Client: A methionine on one of the target's strands lies at the heart of this site. What surrounds it?

Consultant: A hydrophobic patch bordered by charged residues, on an FHA domain-containing protein from a Verrucomicrobiales bacterium. Every structure and outcome here is a computed prediction, with no laboratory measurement behind it.

Client: The target sequence is: MFFLCIYKGKERMIEVERRQIIIGRPSSSLGHPDLNLQPDKNVSRRHARIFLKDGCYWIEDLGSRLGVLVNGLRVKDPRRVTFGDRILIGRTEVRMVSTELQK

The starting minibinder, 79 residues long, is: MAEYEKQEDGTIEAEFKVPRREENREKIMRFILITAKKNQVKAEVDLETSENYFTVSFYVSSKEIAENIAKAVLKKFGQ

Here is the predicted structure of the unmutated complex.
């Protein structure tokens, strides 16, 4: 899976291939998340996770300080997410991006 | 022309500019990651926008692969 991360007008795209993807910021005690949103200091060390369940991707807030929004709506319980959904974590927008070239 | 710099961890940063065409913004980043995947290497791509250009930086573990990817991107999106 590709992730597009947008923070303060800068864009980063990376590949993460895991059934569960921990999203957050590094710490000496907790190590590195699977999706590292540094330099956004508004992101908790273990902020959210994206995981594959029943053939769908889901997002869950892991007790973050600022919460998780999907398309402007706060995530209270795990919910489905898909390509093109706008996920706000801290001040970073995250989107799942297809690995498929061209349509 | 791309520039290459070896990082402390051994990865190669490739950096170059392409003309700013908004329809290519995501396509460039996807093309780099997909090409790296086809070459069985991990990559990370940064894109920064200026008035007339995108400045593209990407990181891979092989200089040869970095050079091949950068040349392909410049050929496809450098016009």
């Amino acid at each position: 899976m590709f992730f597009l991360c947008i923070y303060k007008g800068k864009e980063r795209m990376i590949e993460v291939e895991r059934r569960q993807i921990i999203i957050g910021r590094p710490s000496s005690s907790l190590g590195h998340p699977d999706l590292n949103l540094q330099p956004d200091k508004n992101v908790s060390r273990r902020h959210a996770r994206i995981f594959l369940k029943d053939g769908c991707y889901w997002i869950e807030d892991l007790g973050s300080r600022l919460g998780v929004l999907v398309n402007g709506l706060r995530v209270k319980d795990p919910r489905r997410v898909t390509f093109g959904d706008r996920i706000l974590i801290g001040r970073t927008e995250v989107r799942m991006v297809s690995t498929e070239l061209q349509k | 022309m791309a520039e290459y710099e070896k990082q402390e961890d051994g990865t190669i940063e490739a950096e170059f500019k392409v003309p700013r065409r908004e329809e290519n913004r995501e396509k460039i980043m996807r093309f780099i990651l997909i090409t790296a995947k086809k070459n069985q290497v991990k990559a990370e791509v940064d894109l920064e926008t200026s008035e007339n250009y995108f400045t593209v930086s990407f990181y891979v573990s092989s200089k040869e692969i970095a050079e091949n990817i950068a040349k392909a991107v410049l050929k496809k999106f450098g016009q």

How do they meet?

Consultant: The binder's first helix covers target M13 and its neighbors, while its third strand pairs with the target backbone at E11 and M13. Each trial edits the best design so far, the template.

Client: In that helix, R30 touches target M13 and V97 and hydrogen-bonds to the S98 and E100 backbone. L33 rests on target F2, M13 and I14. Could R30H with L33F cost predicted grip?

Consultant: Yes, the modelled grip loosens greatly, and no reliable pose emerges. Two rigid rings may crowd the patch, though neither can be blamed individually.

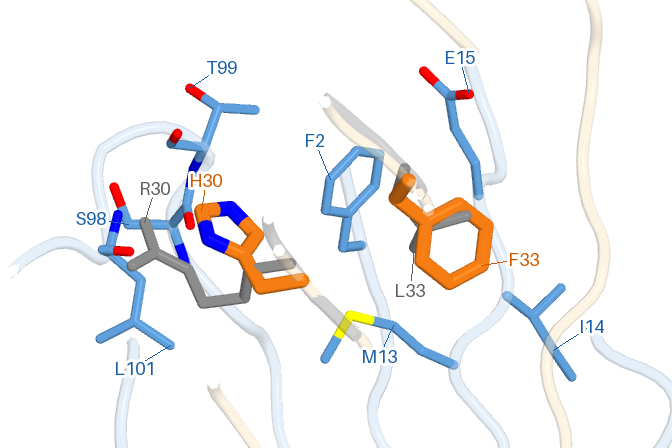
R30H and L33F near target F2, M13 and I14, with old side chains gray, new ones orange and target residues blue. Only one of the repeated predictions is pictured each time, with dashes for its possible hydrogen bonds; the text goes by what most predictions agree on, which may be fewer bonds.

Client: Tell me plainly whether R30L alone, replacing that same arginine, helps or harms predicted binding.

Consultant: Neither, really. Leucine loses the hydrogen bonds but keeps target M13 and V97 and adds F2. Nonpolar contact probably compensates. The template stays.

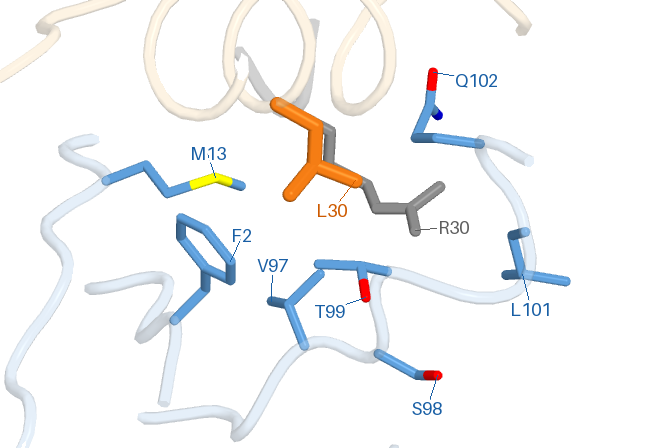
R30L beside target F2, M13 and V97.

Client: Helical I34 contacts target F2, T99, E100 and L101. V45 pairs backbones with target M13, and K76, in the second helix, has no steady partner. Does I34F with V45E and K76Q exceed, retain or fall short of the template's predicted binding?

Consultant: It falls far short in the prediction, with no dependable placement. A bulky ring or a charge beside the hydrophobic patch could be responsible.

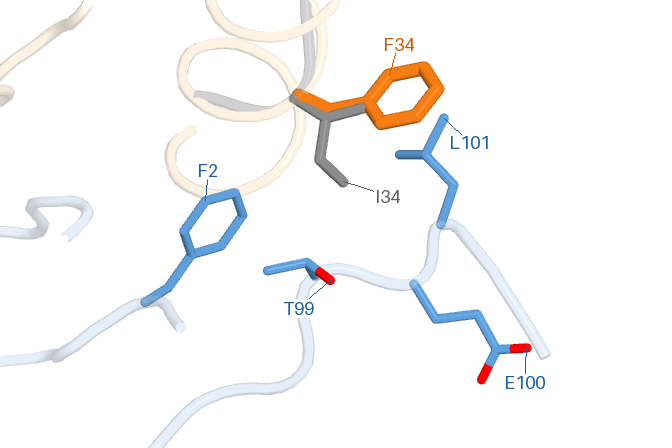
I34F laid onto the earlier pose, with target F2, T99, E100 and L101.

Client: Helical K37 forms salt bridges with target E15 and E17. On the strand, D46 bridges to target R12 and E48 grazes K10. Would K37Q, D46E and E48W be a predicted upgrade?

Consultant: No, a computed downgrade. Q37 only hydrogen-bonds to target E15, E46 moves its bridge to K10, and W48 leans on G9 and K10. The lost charge pairs probably outweigh the additions.

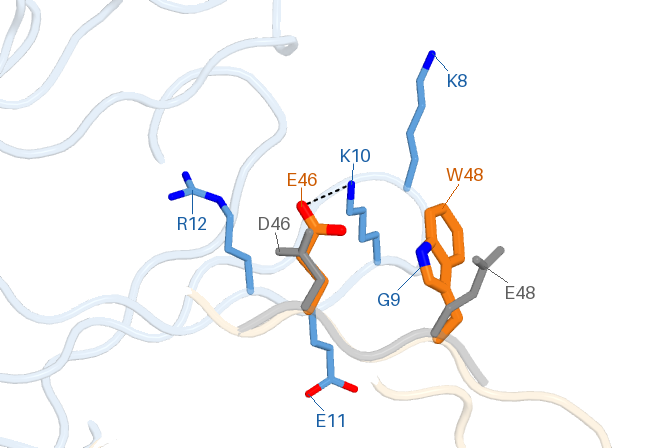
D46E and E48W near target G9, K10 and R12.

Client: L33 sits on the hydrophobic patch, and L47 touches target E11 and bonds to its backbone. Does L33F with L47I weaken or strengthen the modelled association?

Consultant: It weakens it sharply, leaving the modelled pose uncertain. Both variants containing F33 behave this way, suggesting the ring is too large, though it never appears alone.

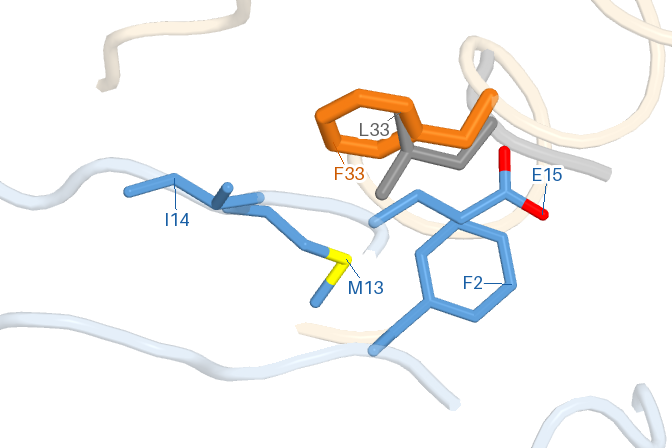
L33F with target F2, M13, I14 and E15.

Client: Helical E26 touches target V97. Will E26I, with L33I on the patch and E48D near target K10, make predicted engagement stronger?

Consultant: No, it is predicted to be weaker. I26 shifts to target L4 and D48 only brushes G9 and K10. I33 keeps leucine's partners, but binder R30 leaves M13 and V97 for F2. Isoleucine's branching near the backbone may disturb the helix's seating.

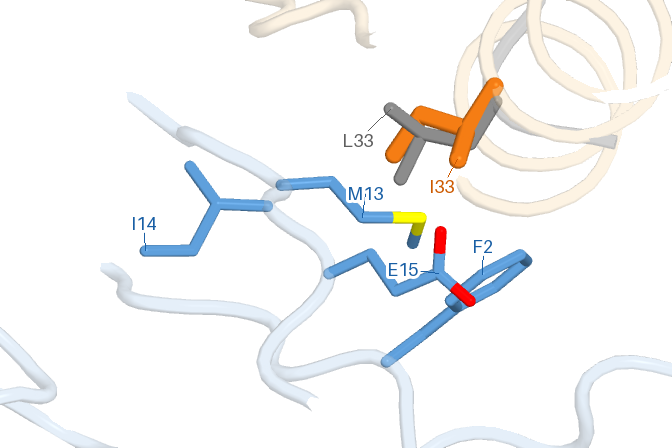
L33I against target F2, M13 and I14.

Client: Helical R25 forms a salt bridge with target E11. Could R25H, plus L33I and I34L over target F2, cost predicted grip?

Consultant: Yes, the computed grip loosens. H25 offers target E11 only a hydrogen bond, I33 loses I14, and L34 loses T99 and E100. Any of these losses might contribute.

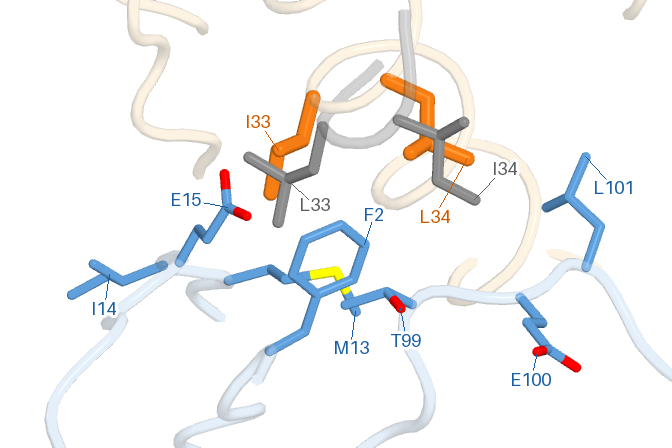
L33I and I34L near target F2, M13, I14 and L101.

Client: R30 reaches the backbone of the target's S98 loop, and E48 skims target K10. Is R30E with E48A expected to help or harm binding?

Consultant: It harms predicted binding greatly. E30 touches target M13, V97 and T99 without those hydrogen bonds, and A48 has no steady partner. Since leucine is tolerated at 30, negative charge near backbone carbonyls and target E100 is a likelier problem than the missing bonds.

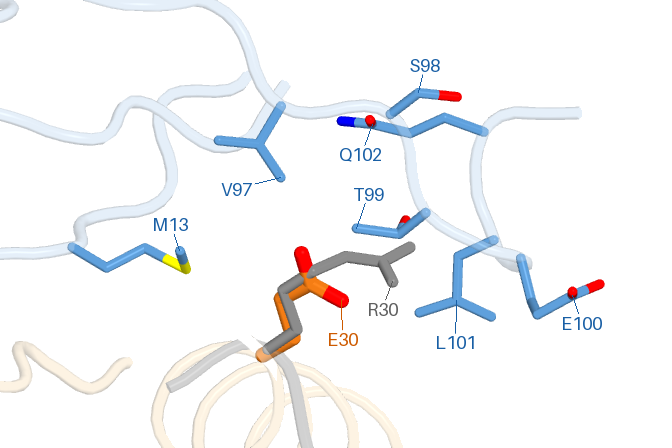
R30E near target M13, V97, T99 and E100.

Client: K37 and D46 hold salt bridges, and V45 pairs with target M13. How does K37H with V45K and D46Y compare with the template?

Consultant: Its predicted binding falls far short, without a trustworthy pose. Removing charge pairs while putting lysine near the hydrophobic patch may be too disruptive.

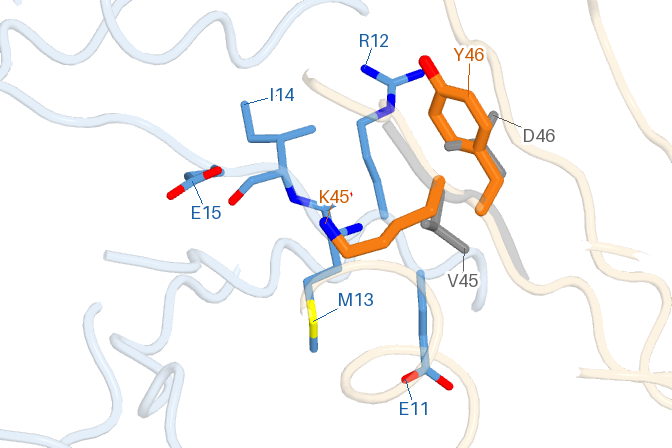
D46Y and V45K laid onto the earlier pose, along target E11 to E15.

Client: A2, in a binder loop, has no steady target contact. Would A2V upgrade predicted binding?

Consultant: No, the prediction is a wash. Valine also stays clear of the target, and the template is unchanged.

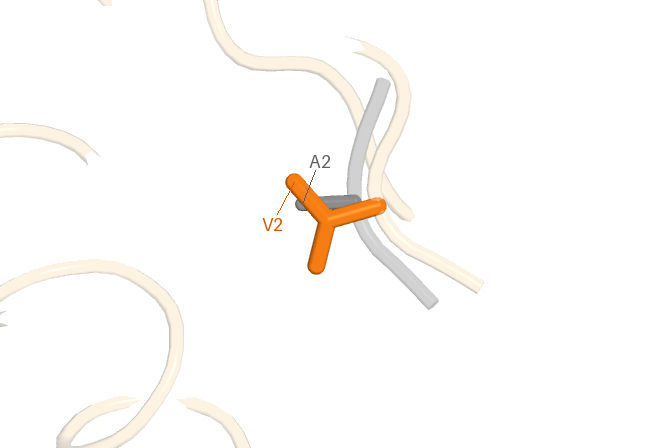
A2V, with no target residue close enough to draw.

Client: L33 and I34 both cover target F2. Does L33R with I34V weaken or strengthen the modelled association?

Consultant: It weakens it severely, and the prediction settles on no convincing pose. Arginine would put charge into a nonpolar patch while valine covers less, a plausible double penalty.

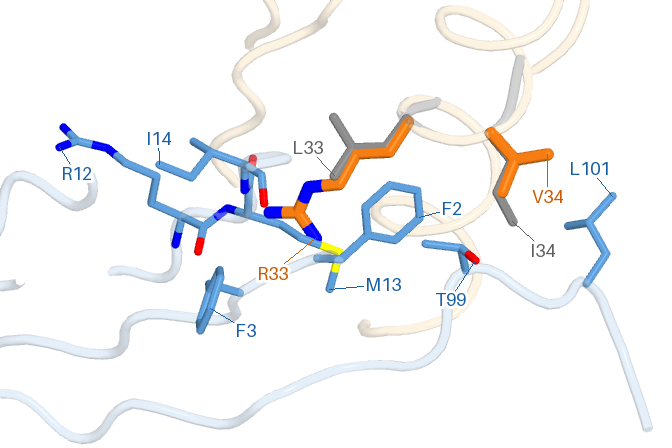
I34V and L33R laid onto the earlier pose, near target F2, M13 and L101.

Client: R25 lies against target E11 in a salt bridge. Will R25K make predicted engagement stronger?

Consultant: Yes, predicted engagement is stronger, and this becomes the template. Lysine keeps the same contact and bridge, so the contacts don't explain the gain.

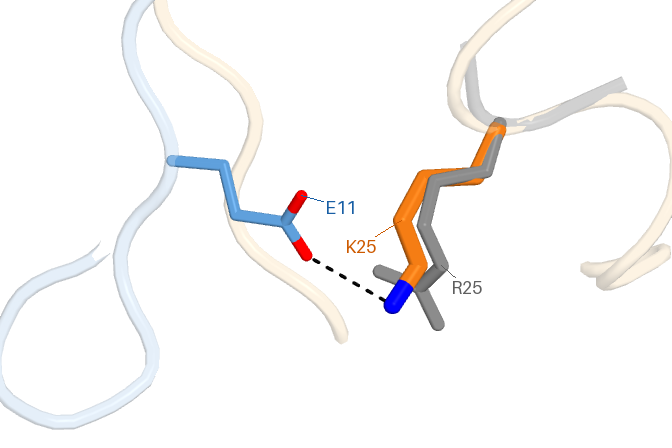
R25K beside target E11.

Client: The binder's own E15, on its second strand, has no steady partner. R30 spans target M13, V97 and the S98 loop, and E48 grazes target K10. Could E15K, R30K and E48I cost predicted grip?

Consultant: No, the modelled grip tightens, and all three enter the template. K30 keeps arginine's contacts and adds target F2 and L101. I48 settles against K10, which binder D46 now also bridges. K15 remains away from the target. Fuller packing probably helps, but no edit is isolated.

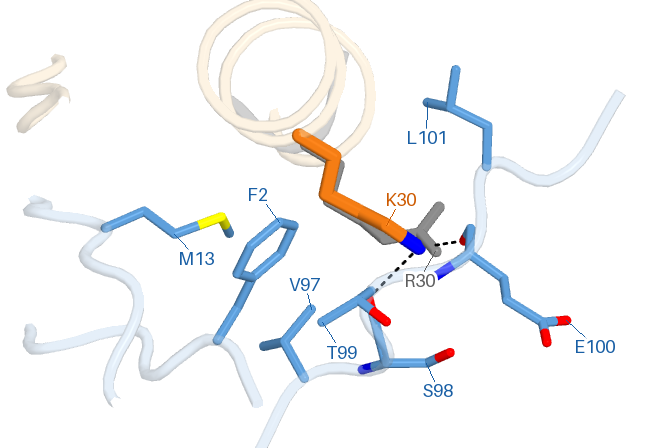
R30K among target F2, M13, V97, S98, E100 and L101.

Client: E26 touches target V97, and L33 covers F2, M13 and I14. Does E26D with L33V help or harm predicted binding?

Consultant: It harms it badly in the prediction. D26 hardly reaches target L4, and V33 loses I14. Both shorter side chains probably leave gaps.

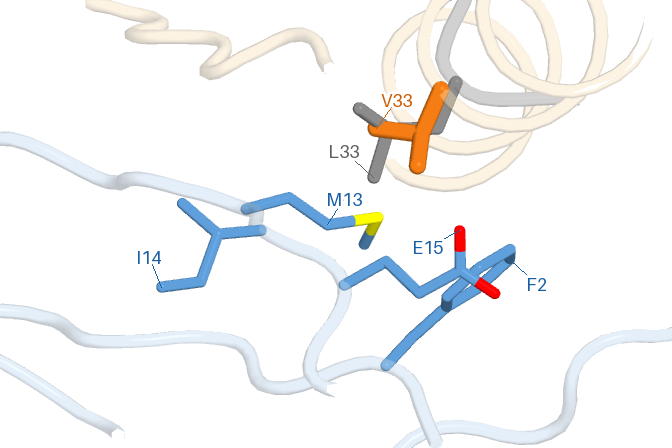
L33V near target F2, M13 and I14.

Client: With E26 on target V97 and I48 on target K10, how does E26L with I48E compare with the template?

Consultant: It retains about the same predicted binding, so the template stands. L26 brushes target L4 and M13. E48 still touches K10, but binder D46 loses that lysine. Small effects may cancel.

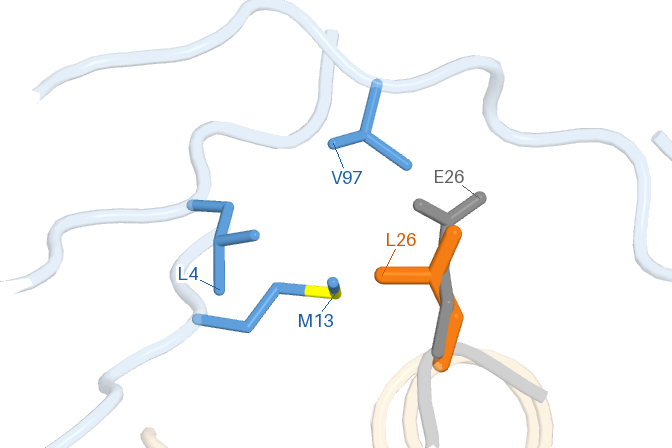
E26L near target L4, M13 and V97.

Client: Helical I32 has no steady target contact, V45 pairs with target M13, and I48 touches target K10. Would I32V, V45I and I48G be a predicted upgrade?

Consultant: No, a large computed downgrade. I45 keeps the pairing and adds contact with M13, but G48 loses K10, as does the salt bridge from binder D46. V32 stays out of contact. Glycine may loosen the strand, and the smaller valine might weaken the fold.

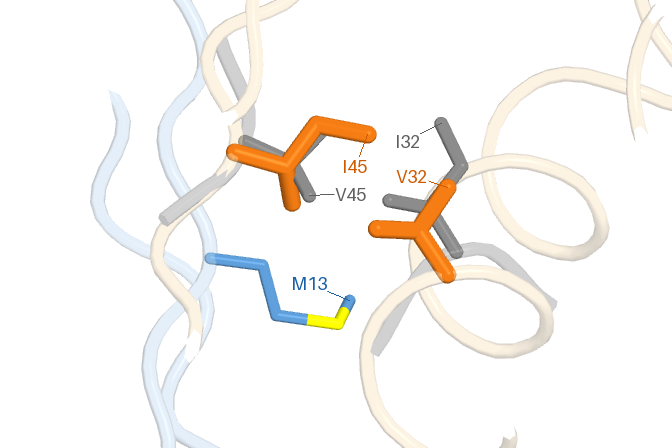
V45I and I32V with target M13.

Client: E26 contacts target V97, and E44, on the pairing strand, now just rests on target R12. Does E26L with E44I weaken or strengthen the modelled association?

Consultant: It strengthens the modelled association, and both join the template. I44 lies across target R12 and I14, binder D46 bridges both K10 and R12, and binder M29 also reaches R12. L26 again only brushes L4 and M13. That points toward I44, since isoleucine suits strands and nonpolar neighbors, though it is never tried alone.

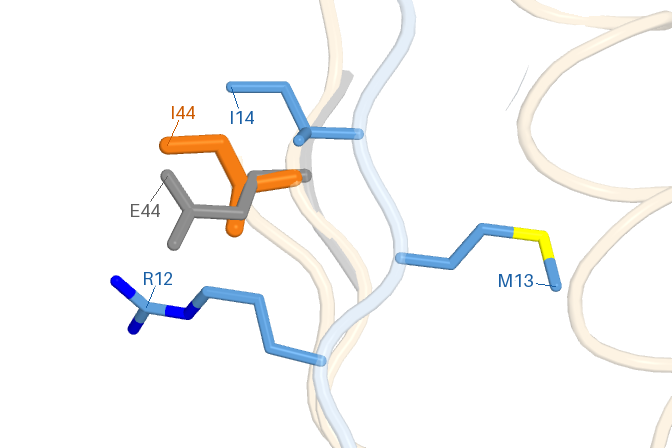
E44I beside target R12, M13 and I14.

Client: K30 links the hydrophobic patch to the target's loop, D46 holds those two bridges, and L47 pairs with target E11. Will K30H, D46E and L47N make predicted engagement stronger?

Consultant: No, it is expected to be weaker. H30 loses target M13, V97 and the E100 bond, and E46 loses the R12 bridge. N47 adds a hydrogen bond to E11, apparently too little compensation.

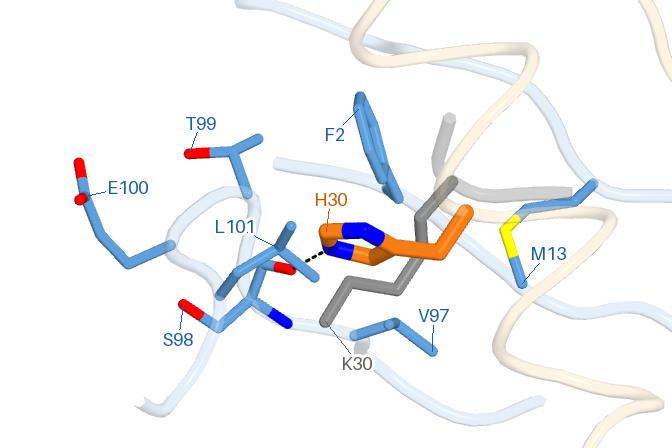
K30H near target F2, M13, S98 and L101.

Client: E5, on the binder's first strand, has no steady target contact. Could E5K cost predicted grip?

Consultant: No, the computed grip stays about as before. Lysine finds no partner either, and the edit is not kept.

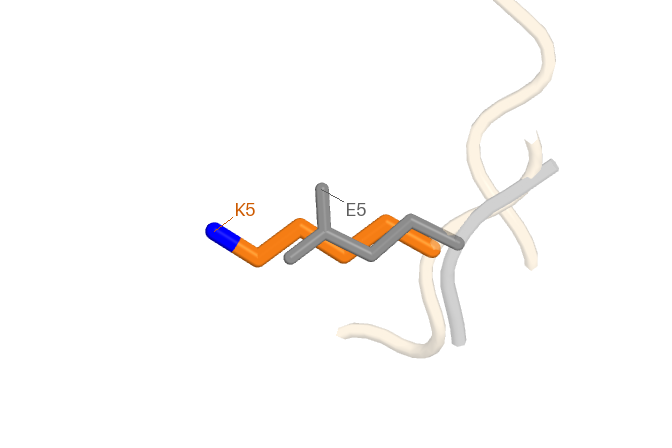
E5K, with no target residue near enough to show.

Client: Which design comes out best?

Consultant: The one carrying E15K, R25K, E26L, R30K, E44I and E48I. Its predicted binding is far better than the start's, with a confidently modelled interface.

Its sequence is: MAEYEKQEDGTIEAKFKVPRREENKLKIMKFILITAKKNQVKAIVDLITSENYFTVSFYVSSKEIAENIAKAVLKKFGQ

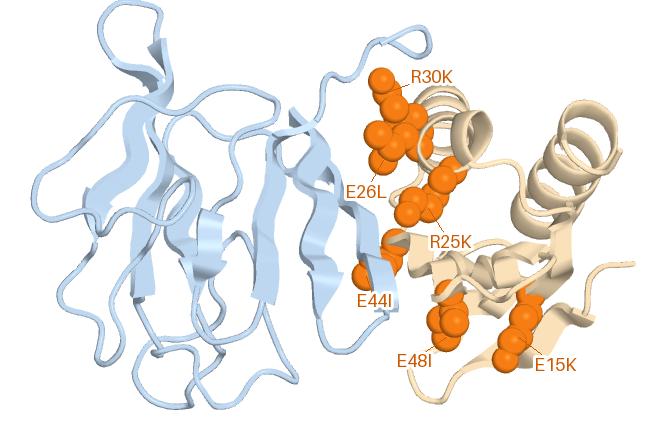
The final complex, with the target pale blue, the binder pale orange and side chains differing from the start as orange spheres.

Client: So what does this target want?

Consultant: The predictions favor a nonpolar helix face, with binder M29, L33 and I34 covering target F2, L4, M13, I14 and L101, and F31 also touching L101. Around it they favor lysines: binder K25 for target E11, K37 for E15 and E17, and K30 crossing the patch to reach the S98 and E100 backbone.

On the strand, they favor V45 and L47 pairing with target M13 and E11, a short acidic D46 between target K10 and R12, and isoleucines at 44 and 48 against those long side chains.

They disfavor variants that replace L33 or I34, put glutamate or histidine at 30, charge position 45, remove the charge at 37, or shrink 48 to alanine or glycine. Those warnings come from combined edits, so each position's share remains uncertain.